Fitting an antibody Fv to a HEAT repeat surface

A surface that mixes nonpolar and charged side chains poses a double problem for an antibody: it must shield the nonpolar groups from water while supplying new partners for the charges it covers. The site considered here, on a HEAT repeat domain-containing protein from Bacteroidales, is such a surface, spread over helical segments and the loop between them.

Target sequence: MDYSKKLSDLESIVRSCLMTDEDISFCNKLLLMLTMSSGNPEWVENLCIEIIKSQRNIELRGLAITCIGHLARIHGKINHKNVLTALTSVMDNAELSGRAEDAISDIEMFVKK

Starting Fv sequences: VH: QVQLVQSGAEVKKPGSSVKVSCKASGYSFEYYNIHWVRQAPGQGLEWMGWINPYEDNTQYNEKFKGRVTITADKSTSTAYMELSSLRSEDTAVYYCARSSKYRFYWGQGTTVTVSS VL: DIQMTQSPSSLSASVGDRVTITCKASQNVRSFLAWYQQKPGKAPKSLISSASTLESGVPSRFSGSGSGTDFTLTISSLQPEDFATYFCQQHRSTPKTFGQGTKVEIK

Predicted complex (target, then binder):
Amino acid sequence: MDYSKKLSDLESIVRSCLMTDEDISFCNKLLLMLTMSSGNPEWVENLCIEIIKSQRNIELRGLAITCIGHLARIHGKINHKNVLTALTSVMDNAELSGRAEDAISDIEMFVKK
Amino acid sequence: QVQLVQSGAEVKKPGSSVKVSCKASGYSFEYYNIHWVRQAPGQGLEWMGWINPYEDNTQYNEKFKGRVTITADKSTSTAYMELSSLRSEDTAVYYCARSSKYRFYWGQGTTVTVSS
Amino acid sequence: DIQMTQSPSSLSASVGDRVTITCKASQNVRSFLAWYQQKPGKAPKSLISSASTLESGVPSRFSGSGSGTDFTLTISSLQPEDFATYFCQQHRSTPKTFGQGTKVEIK
């Protein structure tokens, strides 16, 4: 099945929304929906990593961390280097570190070593 | 269970360096930051910095920046803190600690005495 | 830097007394506040995390409360093994700063 321009355009709009939209409640719902139902988990994982490293609202960044754990549970695989770099980078941030520890626990439990 | 075992006490002259080791066991060493905290005689606790063993990223308390180097060896699950240009006011007990969302897991402490 | 100020700096109390120690942060630390007990020659021992969560193995006579800038550690009935120095620590931002300590001594 080939890509379509419509799929690529939609992904770009969704990314732009999650990276810039001021309605955090909407962004949280959108990110959860993508995490739970996207057919392209690698793209969602990369989006989560981008949000974690960003200057976005702290609750959205925290949700992105939790969503990494969800992707690990759902799919049993993640990009170890990219994901662990992002998660460990927030371990000194008290507002995020607890969720980062939970995500690491999910990875250890559900991702094949 | 989480355990941190530090190297033994040291007596040093001013101007020298000290390197304290912290061997960890009971958890996945590379995933959690190791913090270093010191306590001068009769004084409170002073945070020195941390290392992320996965990427070897560090952050230092500005007070110690330039004199402290924190490193980690993943193959031996050991973190190190080196403090250079020692002064008499660096006499303290030096602790390593692993952070957790609930608490620090502390090493037993390493006494460093700086005397002329 | 976030400054942590404890009071009192020391107190004398008898076995069975209720002891209250306060800790004030110079900036809002939400609930990112821990309490430690330290006996002479020993490493600090974690008592309370997240302002009010009792650590495993810590007796129920210890409790913590507060959020934002004002925090309290309470020992409901002081026991002989509780004579020690108590520290608070904020872990919201770096540097992770500690209170100066409260020494609890036998009267």
């Amino acid at each position: 099945m080939d890509y379509s321009k419509k799929l690529s355009d939609l992904e770009s709009i969704v990314r732009s929304c999650l990276m810039t939209d001021e309605d955090i409640s909407f962004c949280n719902k959108l990110l959860l929906m993508l995490t739970m139902s996207s057919g392209n988990p690698e793209w969602v994982e990369n989006l989560c990593i981008e949000i974690i490293k960003s200057q976005r609202n702290i609750e959205l960044r925290g949700l992105a961390i939790t969503c990494i754990g969800h992707l690990a549970r759902i799919h049993g695989k993640i990009n170890h280097k990219n994901v662990l770099t992002a998660l460990t980078s927030v371990m000194d941030n008290a507002e995020l570190s607890g969720r980062a520890e939970d995500a690491i626990s999910d990875i250890e439990m559900f991702v094949k070593k | 269970q989480v355990q941190l075992v530090q190297s033994g006490a040291e007596v040093k002259k001013p101007g020298s360096s000290v390197k304290v080791s912290c061997k960890a066991s009971g958890y996945s060493f590379e995933y959690y930051n190791i913090h270093w905290v010191r306590q001068a005689p009769g004084q409170g606790l002073e945070w020195m910095g941390w290392i992320n063993p996965y990427e070897d990223n560090t952050q230092y308390n500005e007070k110690f920046k330039g004199r402290v180097t924190i490193t980690a060896d993943k193959s031996t699950s050991t973190a190190y803190m080196e403090l250079s240009s020692l002064r008499s006011e660096d006499t303290a007990v030096y602790y390593c600690a692993r952070s957790s969302k609930y608490r620090f897991y502390w090493g037993q402490g390493t006494t460093v005495t700086v005397s002329s | 830097d976030i400054q942590m100020t404890q009071s009192p700096s020391s107190l004398s109390a008898s076995v069975g007394d209720r002891v209250t120690i306060t800790c004030k942060a110079s900036q809002n630390v939400r609930s990112f506040l821990a309490w430690y007990q330290q006996k002479p020659g020993k490493a600090p021992k974690s008592l309370i995390s997240s302002a009010s969560t009792l650590e495993s193995g810590v007796p129920s006579r210890f409790s913590g409360s507060g959020s934002g800038t004002d925090f309290t550690l309470t020992i409901s009935s002081l026991q002989p093994e509780d004579f020690a120095t108590y520290f608070c620590q904020q872990h919201r931002s770096t540097p992770k700063t500690f209170g100066q300590g409260t020494k609890v001594e036998i009267k």

All structures and binding outcomes described here come from computation, and none has been measured in a laboratory. Residues are numbered sequentially along each chain, not by an antibody convention. Each variant is built on, and compared with, the best design so far, called the template. The first template is the starting Fv, which has no reliably predicted position on the target.

1. Heavy-chain Tyr31Val with light-chain Arg92Phe ranks worse than the template. The mutations replace a phenol in CDR-H1 with a small branched group and a positive charge in CDR-L3 with an aromatic ring. Neither design can be placed with confidence, so contacts cannot explain the result, and the pair is discarded.

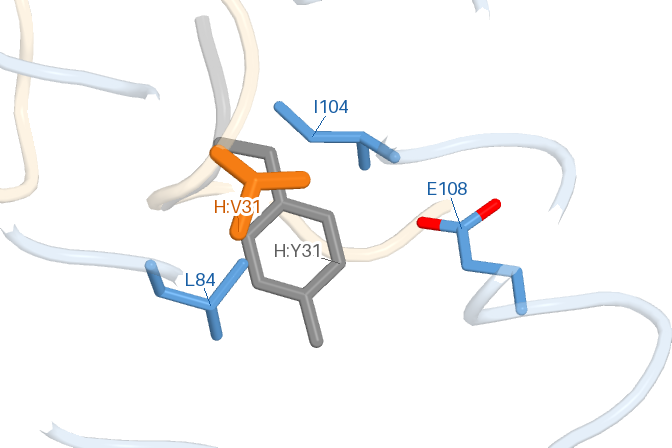
Heavy-chain Tyr31Val, with the old side chain in gray, the new one in orange, and target Leu84, Ile104 and Glu108 in blue. Here and below, any dashes link polar atoms that lie close in one sampled model; the text goes by what most predictions agree on, which may be fewer bonds.

2. Heavy-chain Tyr31Asn, made alone, ranks worse. The binding geometry remains uncertain, but the comparison suggests that a small polar amide cannot stand in for the aromatic side chain. The template keeps its tyrosine.

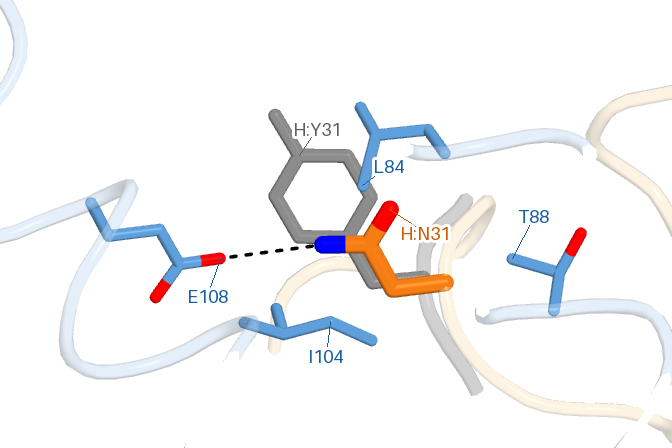
Heavy-chain Tyr31Asn beside target Leu84, Thr88, Ile104 and Glu108.

3. The variant carrying heavy-chain Ser28Tyr and Asn33Lys is predicted to bind more weakly. It adds both bulk and positive charge to CDR-H1 without settling the complex, and the two effects cannot be separated. Neither mutation is kept.

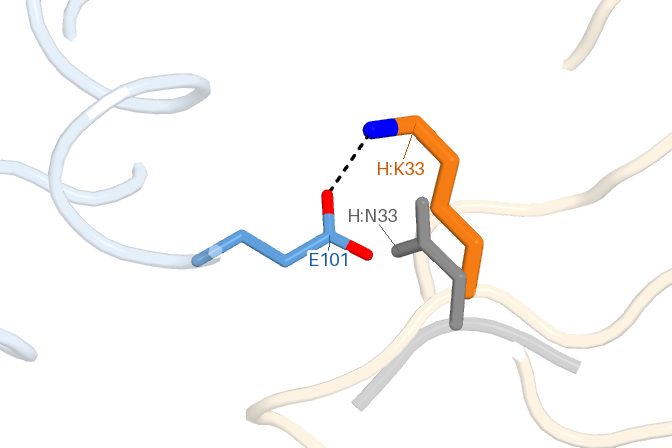
Heavy-chain Asn33Lys near target Glu101, with the old binder superimposed on the new pose.

4. With heavy-chain Tyr32Asp, the design ranks worse. Losing a ring from CDR-H1 or bringing a carboxylate toward a site rich in acids could each be costly, although no dependable structure supports either inference. The template is unchanged.

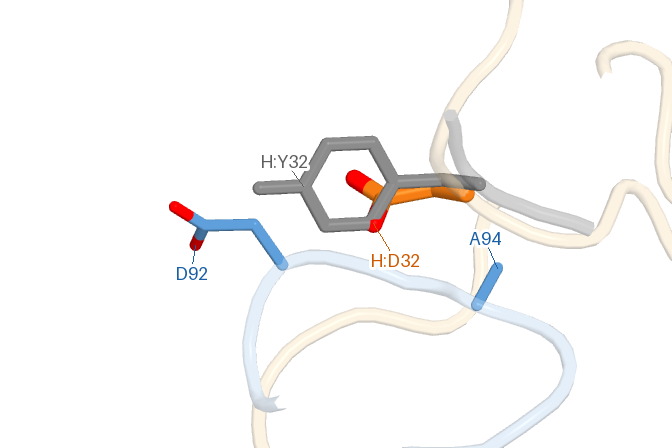
Heavy-chain Tyr32Asp near target Asp92 and Ala94, with the old binder superimposed on the new pose.

5. Combining heavy-chain Ser100Ala with light-chain Phe32Leu weakens predicted binding. CDR-H3 gives up a hydroxyl, and CDR-L1 trades a flat ring for a branched aliphatic group. The orientation is still unresolved, leaving the cause open, and both mutations are dropped.

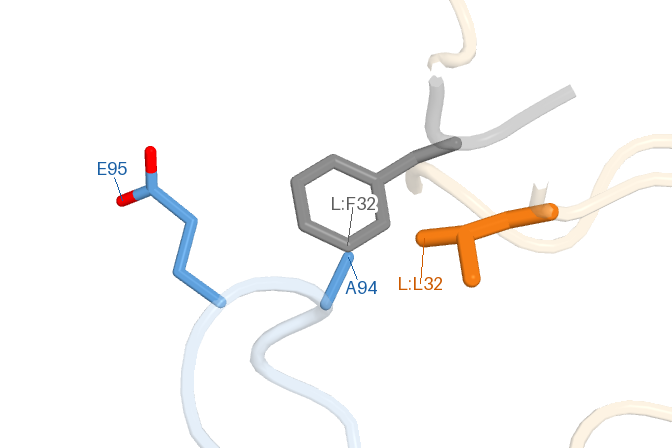
Light-chain Phe32Leu beside target Ala94 and Glu95.

6. Heavy-chain Tyr54Val ranks worse and is set aside. Valine offers less reach and surface than tyrosine in CDR-H2, which may matter, but there are no trustworthy contacts to compare.

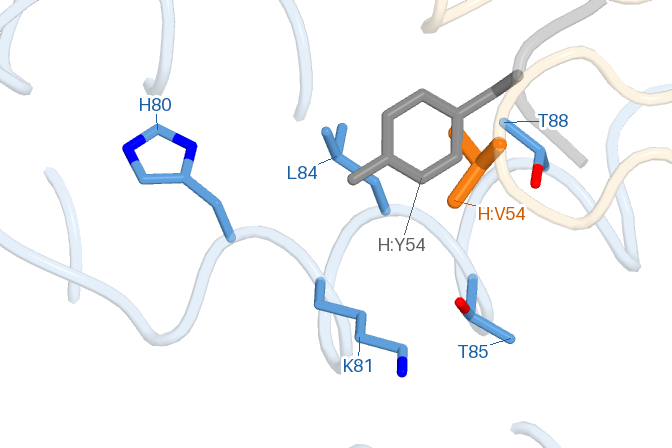
Heavy-chain Tyr54Val beside target His80, Lys81, Leu84, Thr85 and Thr88.

7. Heavy-chain Tyr102Gly ranks far better and becomes the template. The complex now has a defined geometry, although this CDR-H3 glycine makes no persistent contact with the target. Removing the ring plausibly relieves an obstruction or lets the loop adopt a new shape. In the resulting model, heavy-chain Tyr31 rests against target Leu84, Thr88 and Ile104, and heavy-chain Ser100 hydrogen-bonds to target Glu101.

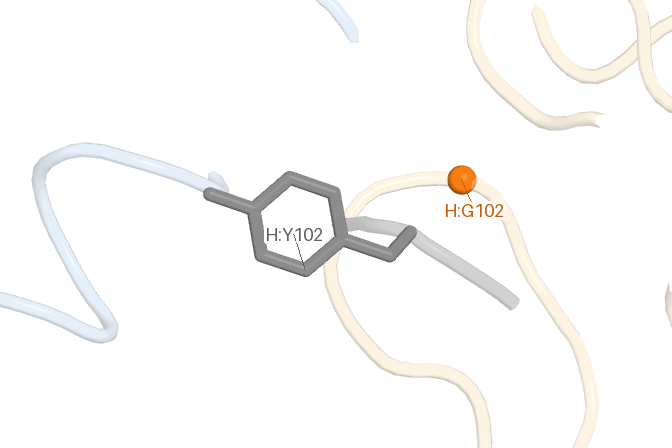
Heavy-chain Tyr102Gly, with the old binder superimposed on the new pose and no target residue close enough to draw.

8. Heavy-chain Tyr31Lys with Ser100Thr ranks far worse and is rejected. The defined geometry disappears, and with it the tyrosine's packing and the serine's hydrogen bond. A flexible, charged lysine is probably a poor cover for target Leu84 and Ile104, while threonine keeps a hydroxyl but adds a methyl that may crowd CDR-H3. Either change could be responsible.

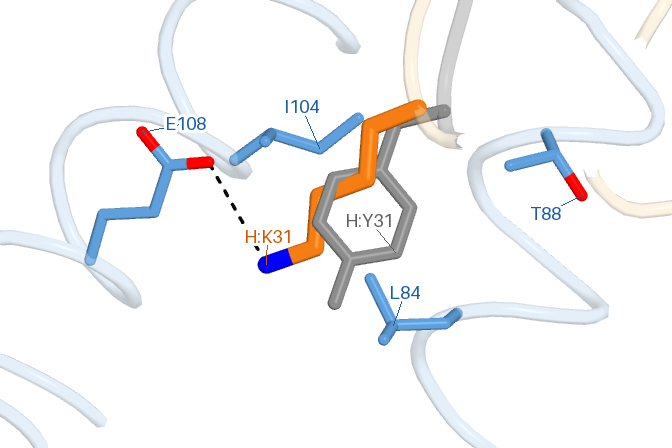
Heavy-chain Tyr31Lys beside target Leu84, Thr88, Ile104 and Glu108.

9. The variant carrying heavy-chain Tyr54Phe and light-chain Arg30Lys is predicted to bind more tightly. Phenylalanine preserves the tyrosine's packing against target Leu84, Thr85 and Thr88 and extends it to Lys81, so the hydroxyl appears dispensable. In CDR-L1, lysine maintains the arginine's salt bridge to target Glu95. Elsewhere, heavy-chain Tyr31 gains packing and a hydrogen bond with target His80, while light-chain Arg92 loses its salt bridge to target Glu95. Better seating of the aromatic rings may explain the gain, but neither mutation can be credited alone. Both enter the template.

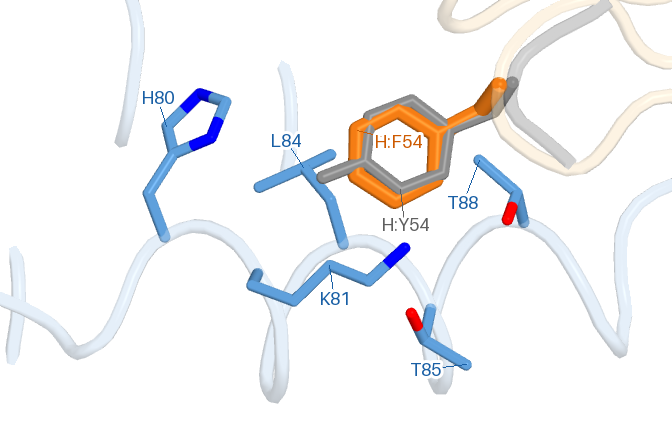
Heavy-chain Tyr54Phe beside target His80, Lys81, Leu84, Thr85 and Thr88.

10. With heavy-chain Phe54Ile and Ser100Asp, the design ranks far worse and can no longer be placed reliably. Isoleucine lacks the broad ring that lies along the target helix from Lys81 to Thr88. Aspartate puts a negative charge where serine donates a hydrogen bond to target Glu101, making repulsion plausible. Their shares of the loss are unknown, and neither is retained.

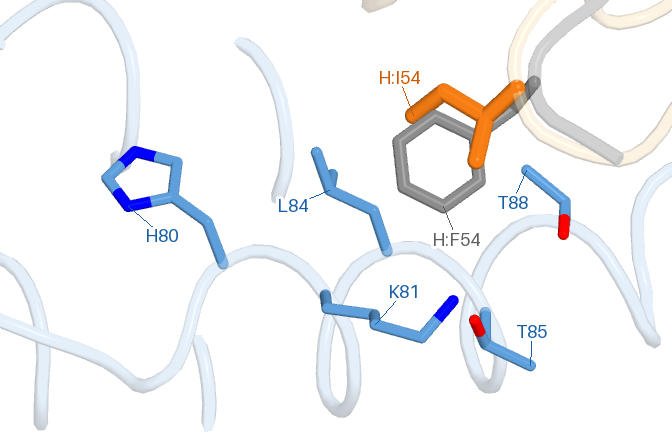
Heavy-chain Phe54Ile beside target His80, Lys81, Leu84, Thr85 and Thr88.

11. Heavy-chain Lys101Asn is predicted to bind more weakly. The CDR-H3 lysine lies against target Gly98 and Glu101 and forms a salt bridge with target Asp102. Asparagine keeps the backbone hydrogen bond to target Glu101 and adds hydrogen bonds to that residue and the Gly98 backbone, but forfeits the packing and salt bridge. Further hydrogen bonds appear elsewhere, to target Thr88 and Asp92, yet apparently fail to compensate for the long cationic side chain. Lysine stays.

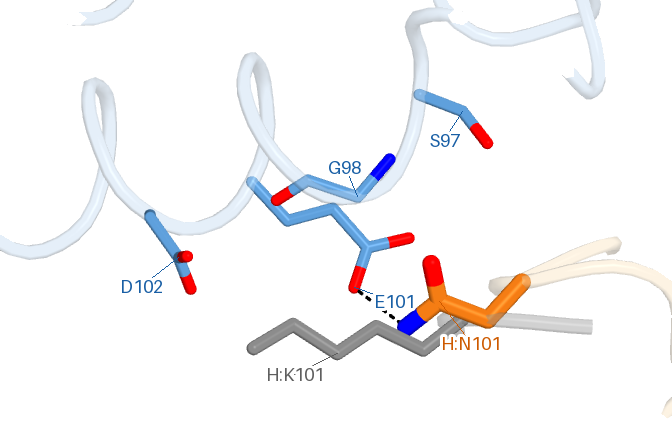
Heavy-chain Lys101Asn beside target Ser97, Gly98, Glu101 and Asp102.

12. Heavy-chain Lys101Arg ranks about level with the template. Arginine retains the salt bridge to target Asp102, along with the packing and backbone hydrogen bond to target Glu101. It adds a salt bridge to that glutamate and a hydrogen bond to the backbone of target Gly98. Taken with the asparagine result, this suggests that positive charge and reach matter more than additional polar contacts. The template keeps lysine.

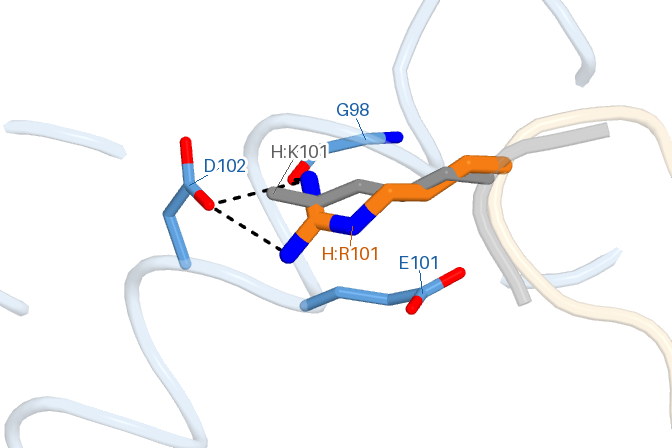
Heavy-chain Lys101Arg beside target Gly98, Glu101 and Asp102.

13. Combining light-chain Arg92Lys and Thr94Ser gives a variant that ranks better. At position 92 of CDR-L3, lysine only grazes target Ala94, as arginine does. At position 94, serine forms a hydrogen bond to target Asp92, whereas threonine has no lasting contact. Removing the methyl may let the hydroxyl turn toward the carboxylate, although no variant isolates this effect. Both mutations are carried forward.

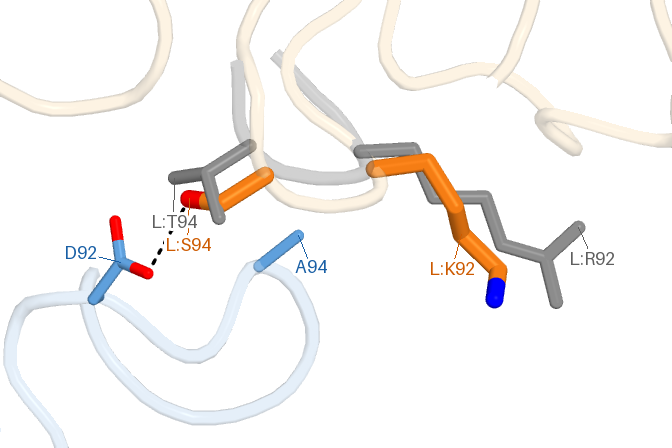
Light-chain Thr94Ser and Arg92Lys beside target Asp92 and Ala94.

14. Heavy-chain Glu55Thr with Asn57Asp leaves predicted binding about the same. In CDR-H2, threonine still touches target Thr85 but loses the glutamate's hydrogen bond to it and the salt bridge to target Lys81. Position 57 makes no consistent contact in either form. Meanwhile, heavy-chain Asn52 exchanges packing for hydrogen bonds at target Thr88, and heavy-chain Tyr31 gains contact with target Glu108. These adjustments may offset the losses, or the salt bridge may contribute little. The pair is not adopted.

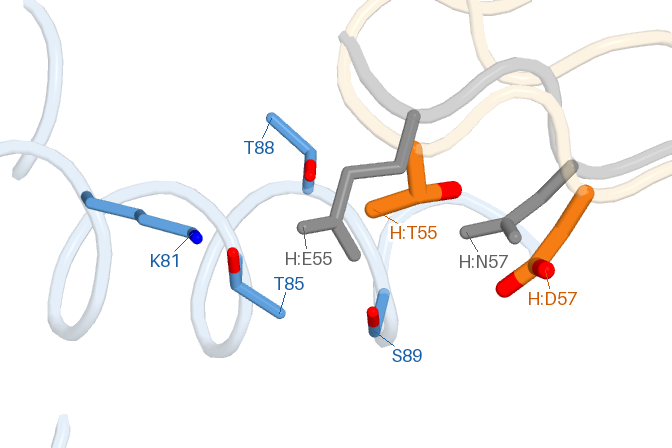
Heavy-chain Glu55Thr and Asn57Asp beside target Lys81, Thr85, Thr88 and Ser89.

15. The variant carrying heavy-chain Ser28Asn and light-chain Phe32Asn ranks far worse. The serine's hydrogen bond to target Glu108 gives way to a glancing contact. The phenylalanine covers target Ala94 and Glu95, whereas its replacement reaches only the alanine. Heavy-chain Tyr31 also loses its packing with target His80, and target Asp92 exchanges heavy-chain Trp50 for heavy-chain Asn33 and His35 as partners. The disturbance thus seems to spread across the interface, and it cannot be assigned to one mutation. Both are discarded.

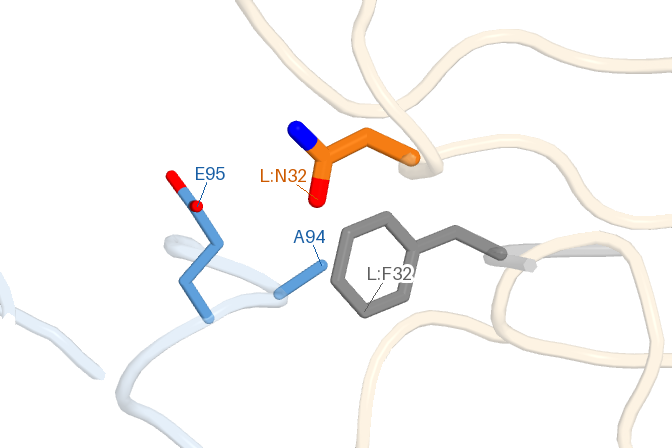
Light-chain Phe32Asn beside target Ala94 and Glu95.

The best design overall is variant 13, which ranks far better than the starting Fv and has a confidently predicted interface. It carries heavy-chain Tyr54Phe and Tyr102Gly together with light-chain Arg30Lys, Arg92Lys and Thr94Ser.

Final Fv sequences: VH: QVQLVQSGAEVKKPGSSVKVSCKASGYSFEYYNIHWVRQAPGQGLEWMGWINPFEDNTQYNEKFKGRVTITADKSTSTAYMELSSLRSEDTAVYYCARSSKGRFYWGQGTTVTVSS VL: DIQMTQSPSSLSASVGDRVTITCKASQNVKSFLAWYQQKPGKAPKSLISSASTLESGVPSRFSGSGSGTDFTLTISSLQPEDFATYFCQQHKSSPKTFGQGTKVEIK

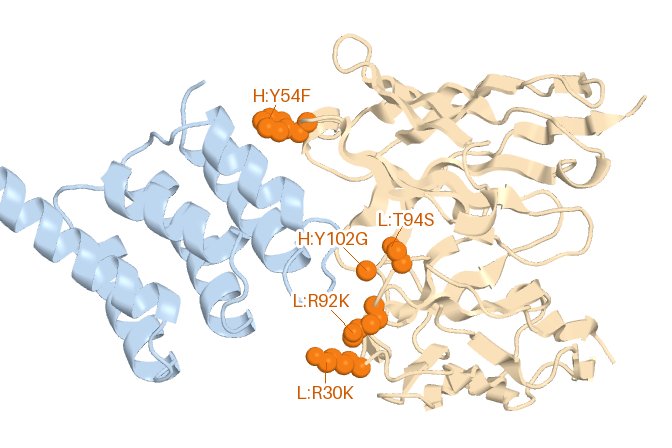
The whole final complex, with the target in pale blue, the binder in pale orange, and side chains that differ from the start as orange spheres.

Against this target, the predictions favor aromatic packing combined with cations and hydrogen-bond donors facing the acids. Heavy-chain Tyr31 and Phe54 cover the helical surface around target Leu84 and Thr88, heavy-chain Tyr32 meets target Met91 and Glu101, and light-chain Phe32 covers the target loop at Ala94 and Glu95. A long cation, lysine or arginine, is preferred at heavy-chain 101 opposite target Asp102, while light-chain Lys30 and Lys96 pair with target Glu95 and Asp92, respectively. Serines at heavy-chain 28, heavy-chain 100 and light-chain 94 appear to suit target Glu108, Glu101 and Asp92, in that order, although the evidence comes from paired mutations. Glycine is strongly favored over tyrosine at heavy-chain 102, whereas heavy-chain 55 and 57 tolerate the changes tried. The predictions argue against replacing the contacting rings with nonaromatic groups, exchanging the cation at heavy-chain 101 for a short neutral side chain and, more tentatively, enlarging the serines or placing an acid opposite the target's carboxylates.